Designing a minibinder against an SCP2 sterol-binding domain

The target is an SCP2 sterol-binding domain-containing protein from an Anaerolineae bacterium.

Target sequence: MSTEKRVRRIFEKLPETFVPENAQGVKATIQFHLTGDGSGDWLVSIADGRVLVEERQIDKADLTLTLSAADYAAITSGESSAMILYALGRIKADGNLSLVMKFREMFDPSRVDQ

Starting minibinder: SMTLREEADQLIRIAEYNPEARKGEAGRRAAAAFRYFLAEARRDGDERLARRVRREFERYLPELARQ

Backbone model:
């Protein structure tokens, strides 16, 4: 499966992992800017206990994450750590980093079968 | 799949083996990662890991750890 197809599947499945109970009162936009092979722009919007995932770019998301599509796929598969890649300079993060912790709480990968 | 402890161990080793990773922008990134792992260890109730992460944060990045 190509990296582009892996990334698309990850974002298509993301709403199925959403935990509304952990997103009460959350209004946030998280922009993923994926580079390299499988590049693309994905916007995750949370409001009113709901999530919307779009292949889209906006100018002023609350958090913008820039990383290679391959690194993102490795993070979601558990092969790599987002915070380690950030410390190594492989992820650029602009905005409210506390949303990284909220993201972990709001999206539970175990809700999606394999 | 990496555990929180394994991720924290990796960060500690990066700081230990790479003095340049303790300065400037690299230092600020490392500090942000130390703060993340400290918060996650506390959220998980893993006090042993939280104390270890704080100790290494203070050891390698003392000025940033005090902020």
């Amino acid at each position: 499966m190509s990296t582009e197809k892996r990334v698309r599947r990850i974002f298509e499945k993301l709403p199925e992992t959403f935990v509304p109970e952990n997103a009460q009162g959350v209004k946030a936009t998280i922009q993923f800017h994926l580079t390299g092979d499988g590049s693309g722009d994905w916007l995750v919007s949370i409001a009113d206990g709901r999530v919307l995932v779009e292949e889209r770019q906006i100018d002023k998301a609350d958090l913008t994450l820039t990383l290679s599509a391959a690194d993102y796929a490795a993070i979601t598969s558990g092969e790599s750590s987002a915070m380690i890649l950030y410390a190594l300079g492989r992820i650029k993060a602009d905005g409210n980093l506390s949303l990284v912790m909220k993201f972990r709480e709001m999206f539970d990968p175990s809700r999606v079968d394999q | 799949s990496m555990t929180l402890r394994e991720e924290a161990d990796q960060l500690i080793r990066i700081a230990e083996y790479n003095p340049e990773a303790r300065k400037g922008e690299a230092g600020r990134r490392a500090a942000a990662a130390f703060r993340y792992f400290l918060a996650e260890a506390r959220r998980d109730g893993d006090e042993r890991l939280a104390r270890r992460v704080r100790r290494e944060f203070e050891r390698y990045l003392p000025e940033l750890a005090r902020q």

Every structure and outcome here reflects how a prediction model sees the interface, and none is a lab measurement.

The first mutant changes the binder at E7->D and Y36->F, and it ranks worse than the starting design. E7, in helix 1, hydrogen bonds to target S81, while the shorter aspartate only grazes it. In helix 2, phenylalanine keeps the tyrosine's contacts with target M83 and M101, so the lost hydrogen bond is the likelier cause. The starting design remains the parent sequence, the best so far and the base for the next mutant.

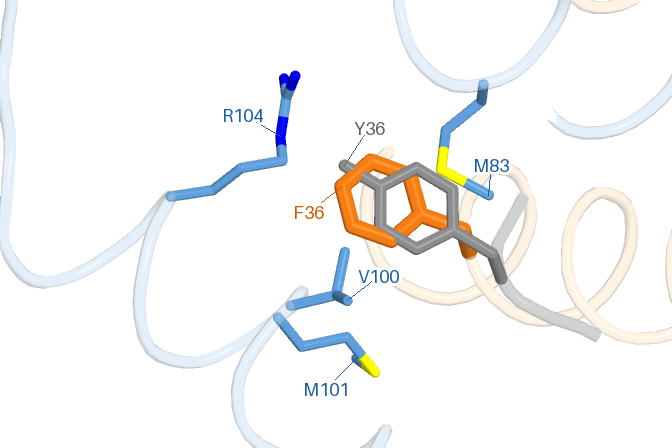
Y36->F near target M83, M101 and R104, with the old side chain gray, the new one orange and target residues blue. Here and below, any dashes link polar atoms that lie close in one sampled model; the description keeps to bonds found in a majority of the models.

Pairing E7->L with R29->Q scores far below the parent sequence. The model cannot place this mutant reliably, so there are no new contacts to read. Leucine cannot supply the hydrogen bond to target S81, and glutamine may be too short to replace R29, which reaches from helix 2 to the target backbone at Y86 and I91.

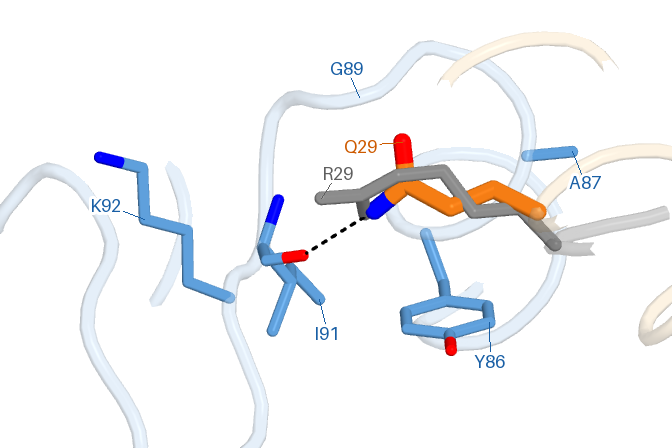
R29->Q beside target Y86, A87, G89 and I91.

With M2->K and F37->Y, the ranking is about the same, and neither mutation is kept. The tyrosine, in helix 2, still lies against target M83 and I84 and adds a hydrogen bond to S81. In the binder's N-terminal loop, lysine gives up the methionine's packing against target S80 and S81. A gain and a loss may be cancelling.

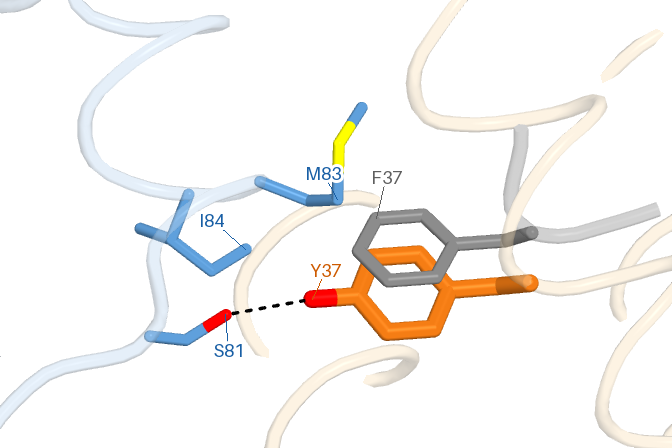
F37->Y with target S81, M83 and I84.

E7->S on its own is expected to reduce affinity. Serine can form hydrogen bonds, but here it only brushes target S81 and I84, and the bond to S81 disappears. This suggests that polarity alone is not enough without glutamate's reach.

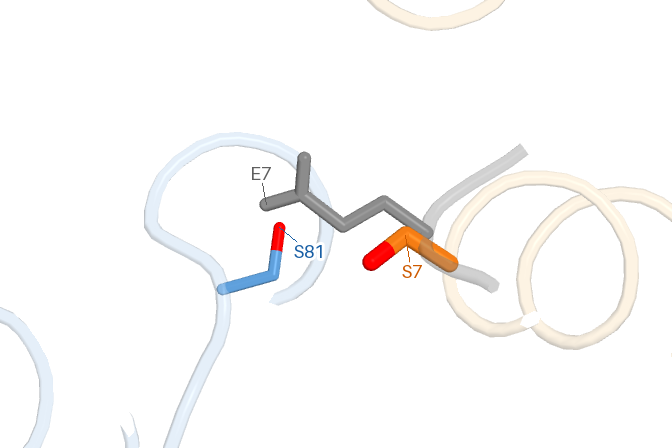
E7->S next to target S81.

The single mutation A30->V, in helix 2, ranks better. Alanine has no consistent contact with the target, whereas valine lightly touches target A87, and binder I14 gains packing against target I84. The direct contact is so light that the benefit may come from how the neighboring residues settle. V30 joins the parent sequence.

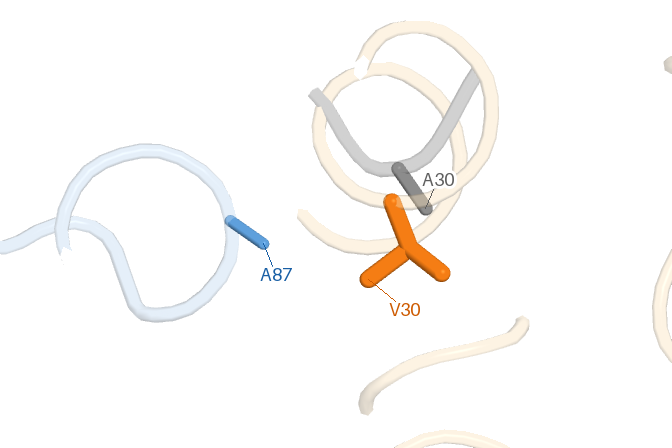
A30->V near target A87.

Next come Q10->M and Y36->L, and the modelled interface deteriorates. Methionine rests on target I84 from helix 1, just as glutamine does. In the current parent sequence, Y36 packs against target M83, M101 and R104 and hydrogen bonds to R104, but leucine keeps only the two methionine contacts. That loss may outweigh the gains elsewhere, which include a salt bridge from binder E7 to target R104.

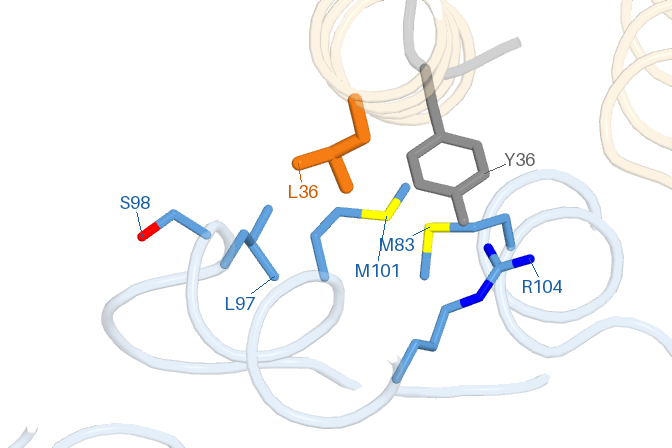
Y36->L among target M83, L97, M101 and R104.

A mutant combining M2->L, R29->K, A33->V and Y36->W scores below the parent sequence. Lysine still touches target Y86 but loses the arginine's backbone hydrogen bonds, which now run to Y86 and A87. Tryptophan keeps the tyrosine's packing without its hydrogen bond to target R104, and position 2 stays peripheral. V33, in helix 2, gains contact with target M83, Y86 and A87, while binder I14 loses target I84. The added packing apparently does not cover these losses.

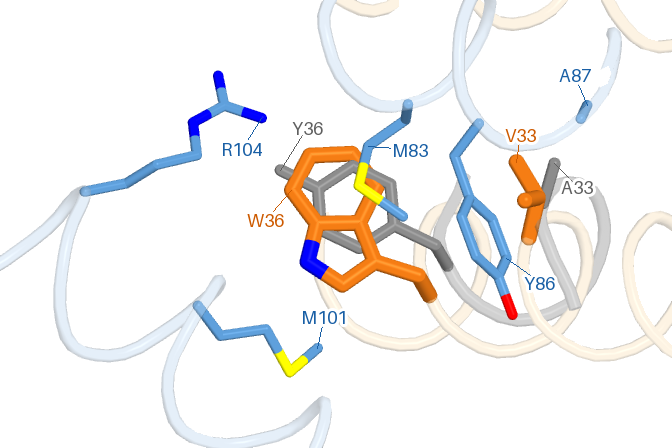
Y36->W and A33->V with target M83, Y86, A87, M101 and R104.

Together, E7->V, I14->F, R29->S and A33->I rank far worse. No dependable binding mode emerges. The mutant removes the hydrogen-bonding side chains of both E7 and R29, enlarges a residue already resting on target I84 and L88, and adds bulk near target M83 and A87. Any of these could contribute.

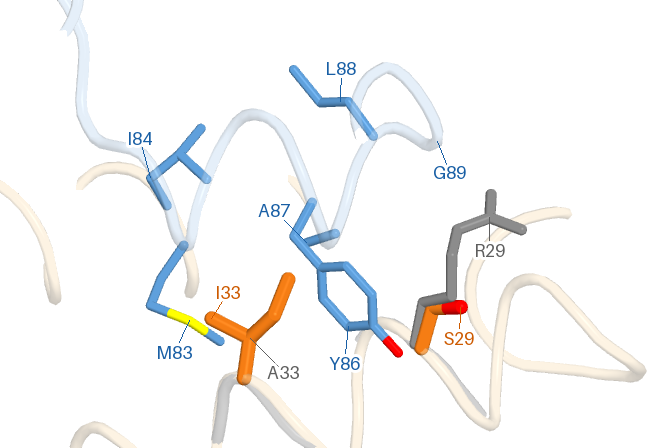
R29->S and A33->I laid onto the parent sequence's pose, near target M83, Y86, A87 and G89.

I14->F with R29->P is expected to reduce affinity sharply. Phenylalanine keeps target L88 but loses I84. Proline touches target Y86 without making the arginine's backbone hydrogen bonds, and it may also distort helix 2, since it lacks the amide hydrogen that a helix normally uses.

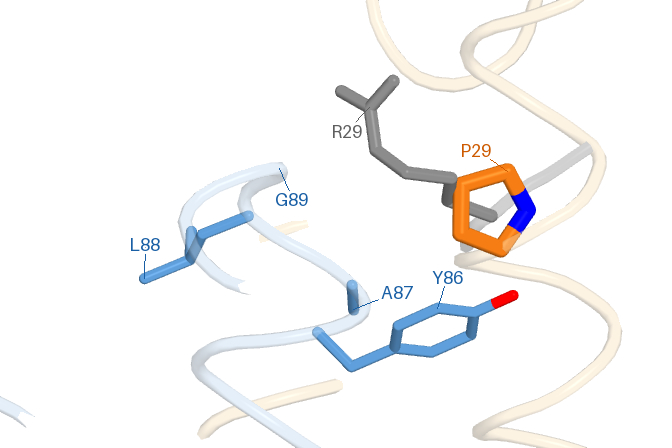
R29->P beside target Y86, A87, L88 and G89.

D44->L leaves the ranking essentially unchanged and is not carried forward. Neither side chain makes a lasting target contact from this part of helix 2, which probably explains why trading a charge for a hydrophobic group matters so little.

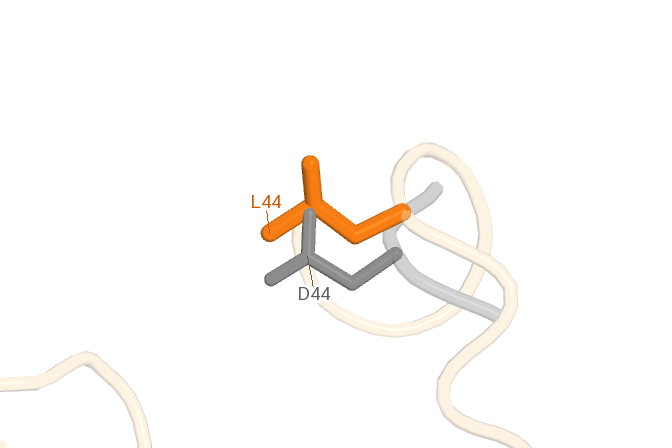
D44->L, with no target residue close enough to draw.

Q10->M by itself scores about level with the parent sequence, so Q10 stays. Both side chains lie against target I84, and the glutamine's amide seems dispensable. This also points to Y36->L as the likely source of the decline when the two mutations appear together.

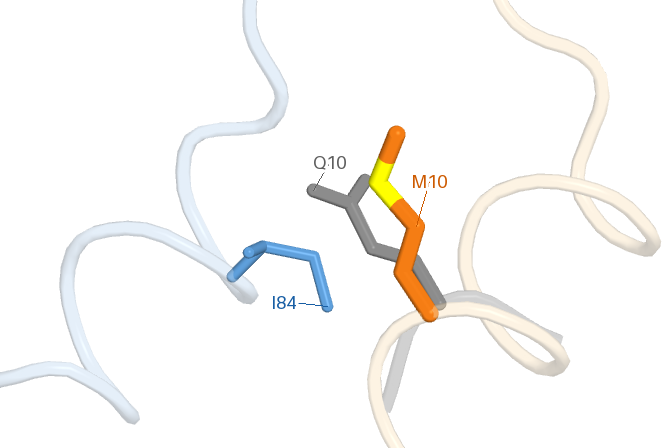
Q10->M against target I84.

The combination of E7->D and A33->M scores far below the parent sequence. The prediction settles on no trustworthy pose. Aspartate may again fall short of target S81, and methionine may be too large for the spot where alanine skims target M83 and A87, but the two effects cannot be separated.

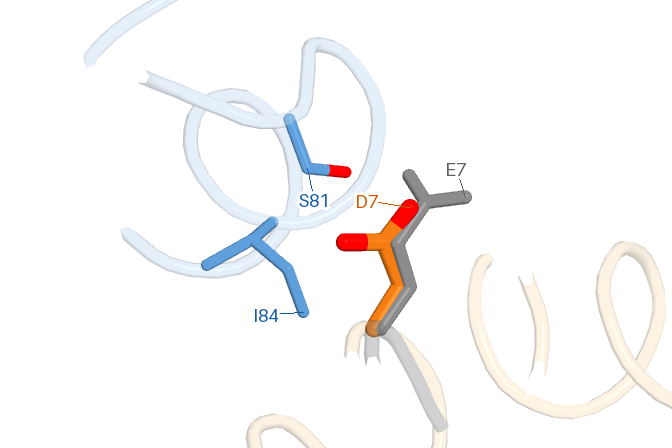
E7->D laid onto the parent sequence's pose, with target S81 and I84.

With M2->L and F37->W, the modelled interface deteriorates badly. The contacts do not explain why: tryptophan meets target M83 and I84 as phenylalanine does, position 2 remains marginal, and binder E7 even gains a salt bridge to target R104. A poor fit for the larger ring is one possibility.

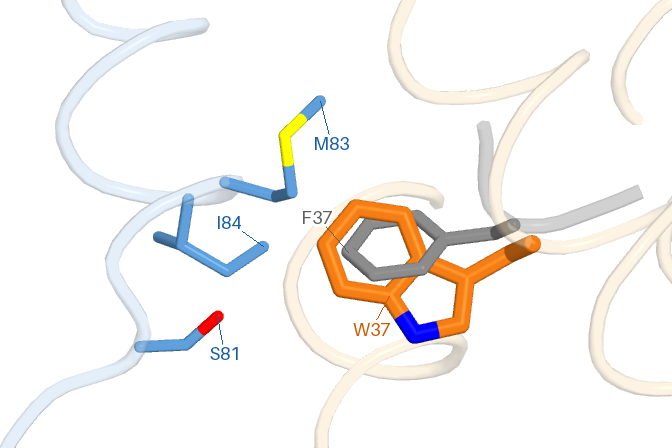
F37->W with target S81, M83 and I84.

A mutant carrying M2->P, I14->V, A32->S and Y36->I is expected to enhance affinity. Isoleucine gives up the tyrosine's contacts with target R104 but adds L97 to M83 and M101, a hydrophobic patch that plausibly suits it. Binder E7 forms a salt bridge with target R104, and binder E40 packs against target M101, though close to the like charge of E105. V14 keeps only target L88, while P2 and S32 make glancing contacts.

Position 36 evidently can do without a hydrogen bond, and reaching target L97 may distinguish isoleucine from the earlier leucine. Still, no single mutation can take the credit. All four enter the parent sequence.

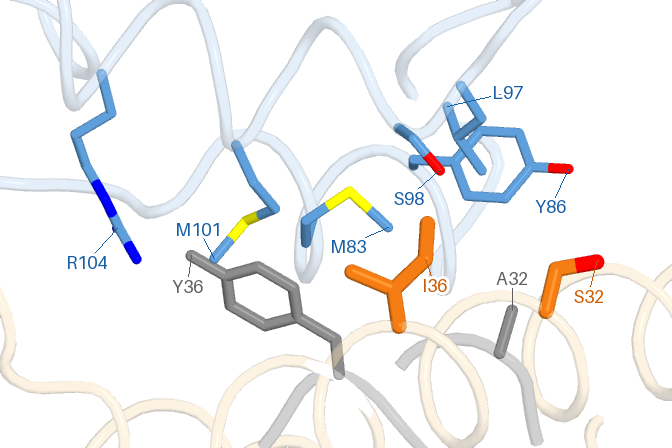
Y36->I and A32->S with target M83, Y86, L97, M101 and R104.

The set L4->S, Q10->S, F37->Y and E40->Q ranks far worse. S4 loses the leucine's faint touch on target M101, and Q40 leaves the interface, shedding the possible repulsion from target E105 along with its packing on M101. S10 still meets target I84, but Y37 keeps only target M83, with no hydrogen bond to S81 this time. Several packing losses may add up, even though binder V30 sits more firmly on target A87.

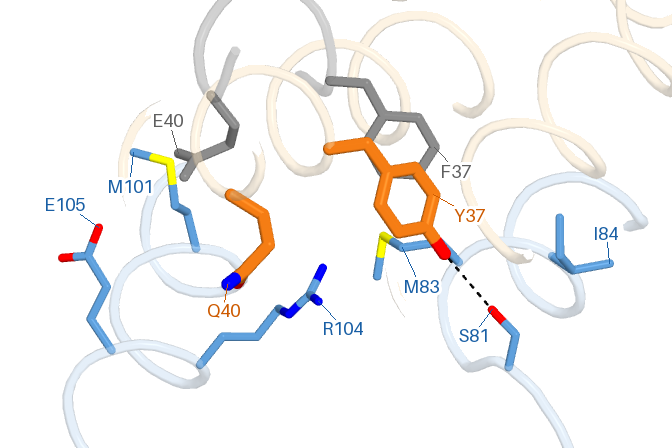
F37->Y and E40->Q with target M83, I84, M101, R104 and E105.

E7->Q plus A33->V brings a large drop in predicted affinity. Glutamine preserves the hydrogen bond to target S81 but, being neutral, loses the salt bridge to R104. Valine again presses against target M83, Y86 and A87, while binder I36 loses target L97. The missing charge, crowding at position 33, or both could be responsible.

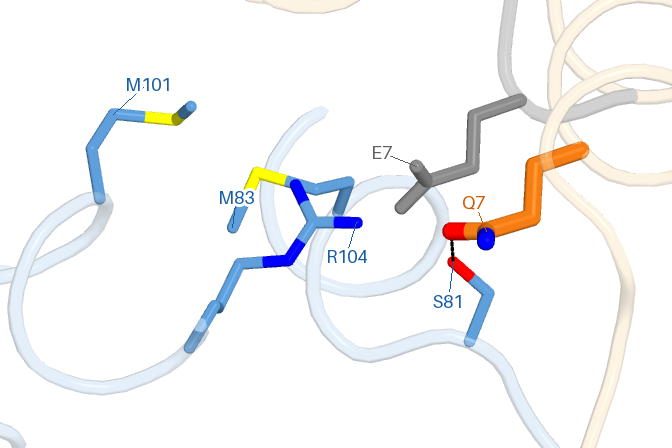
E7->Q near target S81, M83, M101 and R104.

With S1->H and S32->I, the modelled interface improves, and both mutations are kept. At the binder's N terminus, serine only grazes target G78, whereas histidine packs against G78 and P109 and hydrogen bonds to the backbone of T76. I32 turns a light touch on target Y86 into packing. Along helix 2, I36 trades target L97 for V100, A39 gains target M101, and E40 reaches target R104 while escaping E105, although F37 loses target I84. The wider footprint and the more favorable charge arrangement probably help, but each mutation's share is unknown.

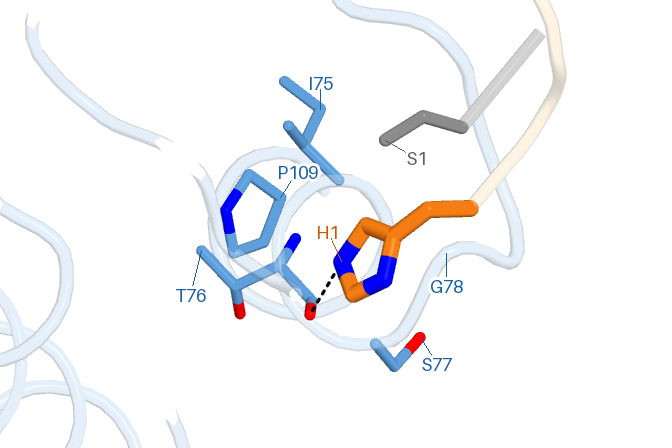
S1->H with target T76, G78 and P109.

That mutant is the best design overall. It carries S1->H, M2->P, I14->V, A30->V, A32->I and Y36->I, ranks far better than the starting design, and has a confidently predicted interface.

Final sequence: HPTLREEADQLIRVAEYNPEARKGEAGRRVAIAFRIFLAEARRDGDERLARRVRREFERYLPELARQ

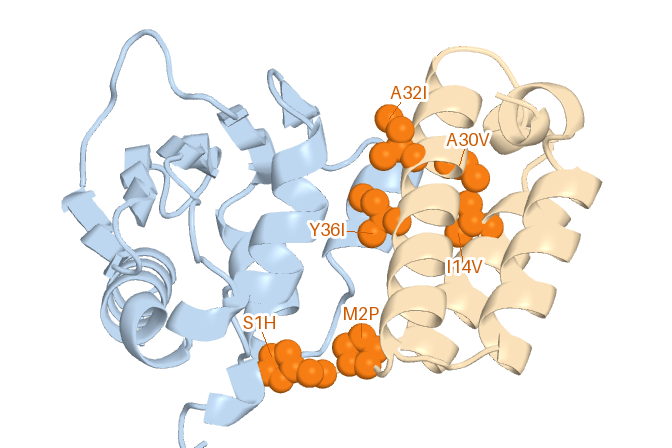
The whole final complex, with the target pale blue, the binder pale orange and the side chains that differ from the start as orange spheres.

The predictions favor a binder that covers this target's hydrophobic surface with moderately sized side chains. Binder I36 lies on target M83, V100 and M101, binder F37 on target M83, and binder I32 on target Y86. From helix 1, Q10 and L11 cover target I84, with methionine tolerated at position 10, and V14 meets target L88. Valine at binder position 30 is the only improvement shown in isolation.

Around that surface, they favor long polar side chains. Glutamate at binder position 7 has the reach for target S81 and the charge for R104, and arginine at binder position 29 bonds to the target backbone at Y86 and A87. In the best design, binder H1 also bonds to the target backbone at T76, and binder E40 and R43 form salt bridges with target R104 and E105, respectively.

The predictions argue against replacing binder E7 or R29, enlarging A33, or placing phenylalanine at 14 or tryptophan at 36 or 37. Every mutant with such a change ranks worse, although only E7->S is tested alone, so the other cautions are less certain.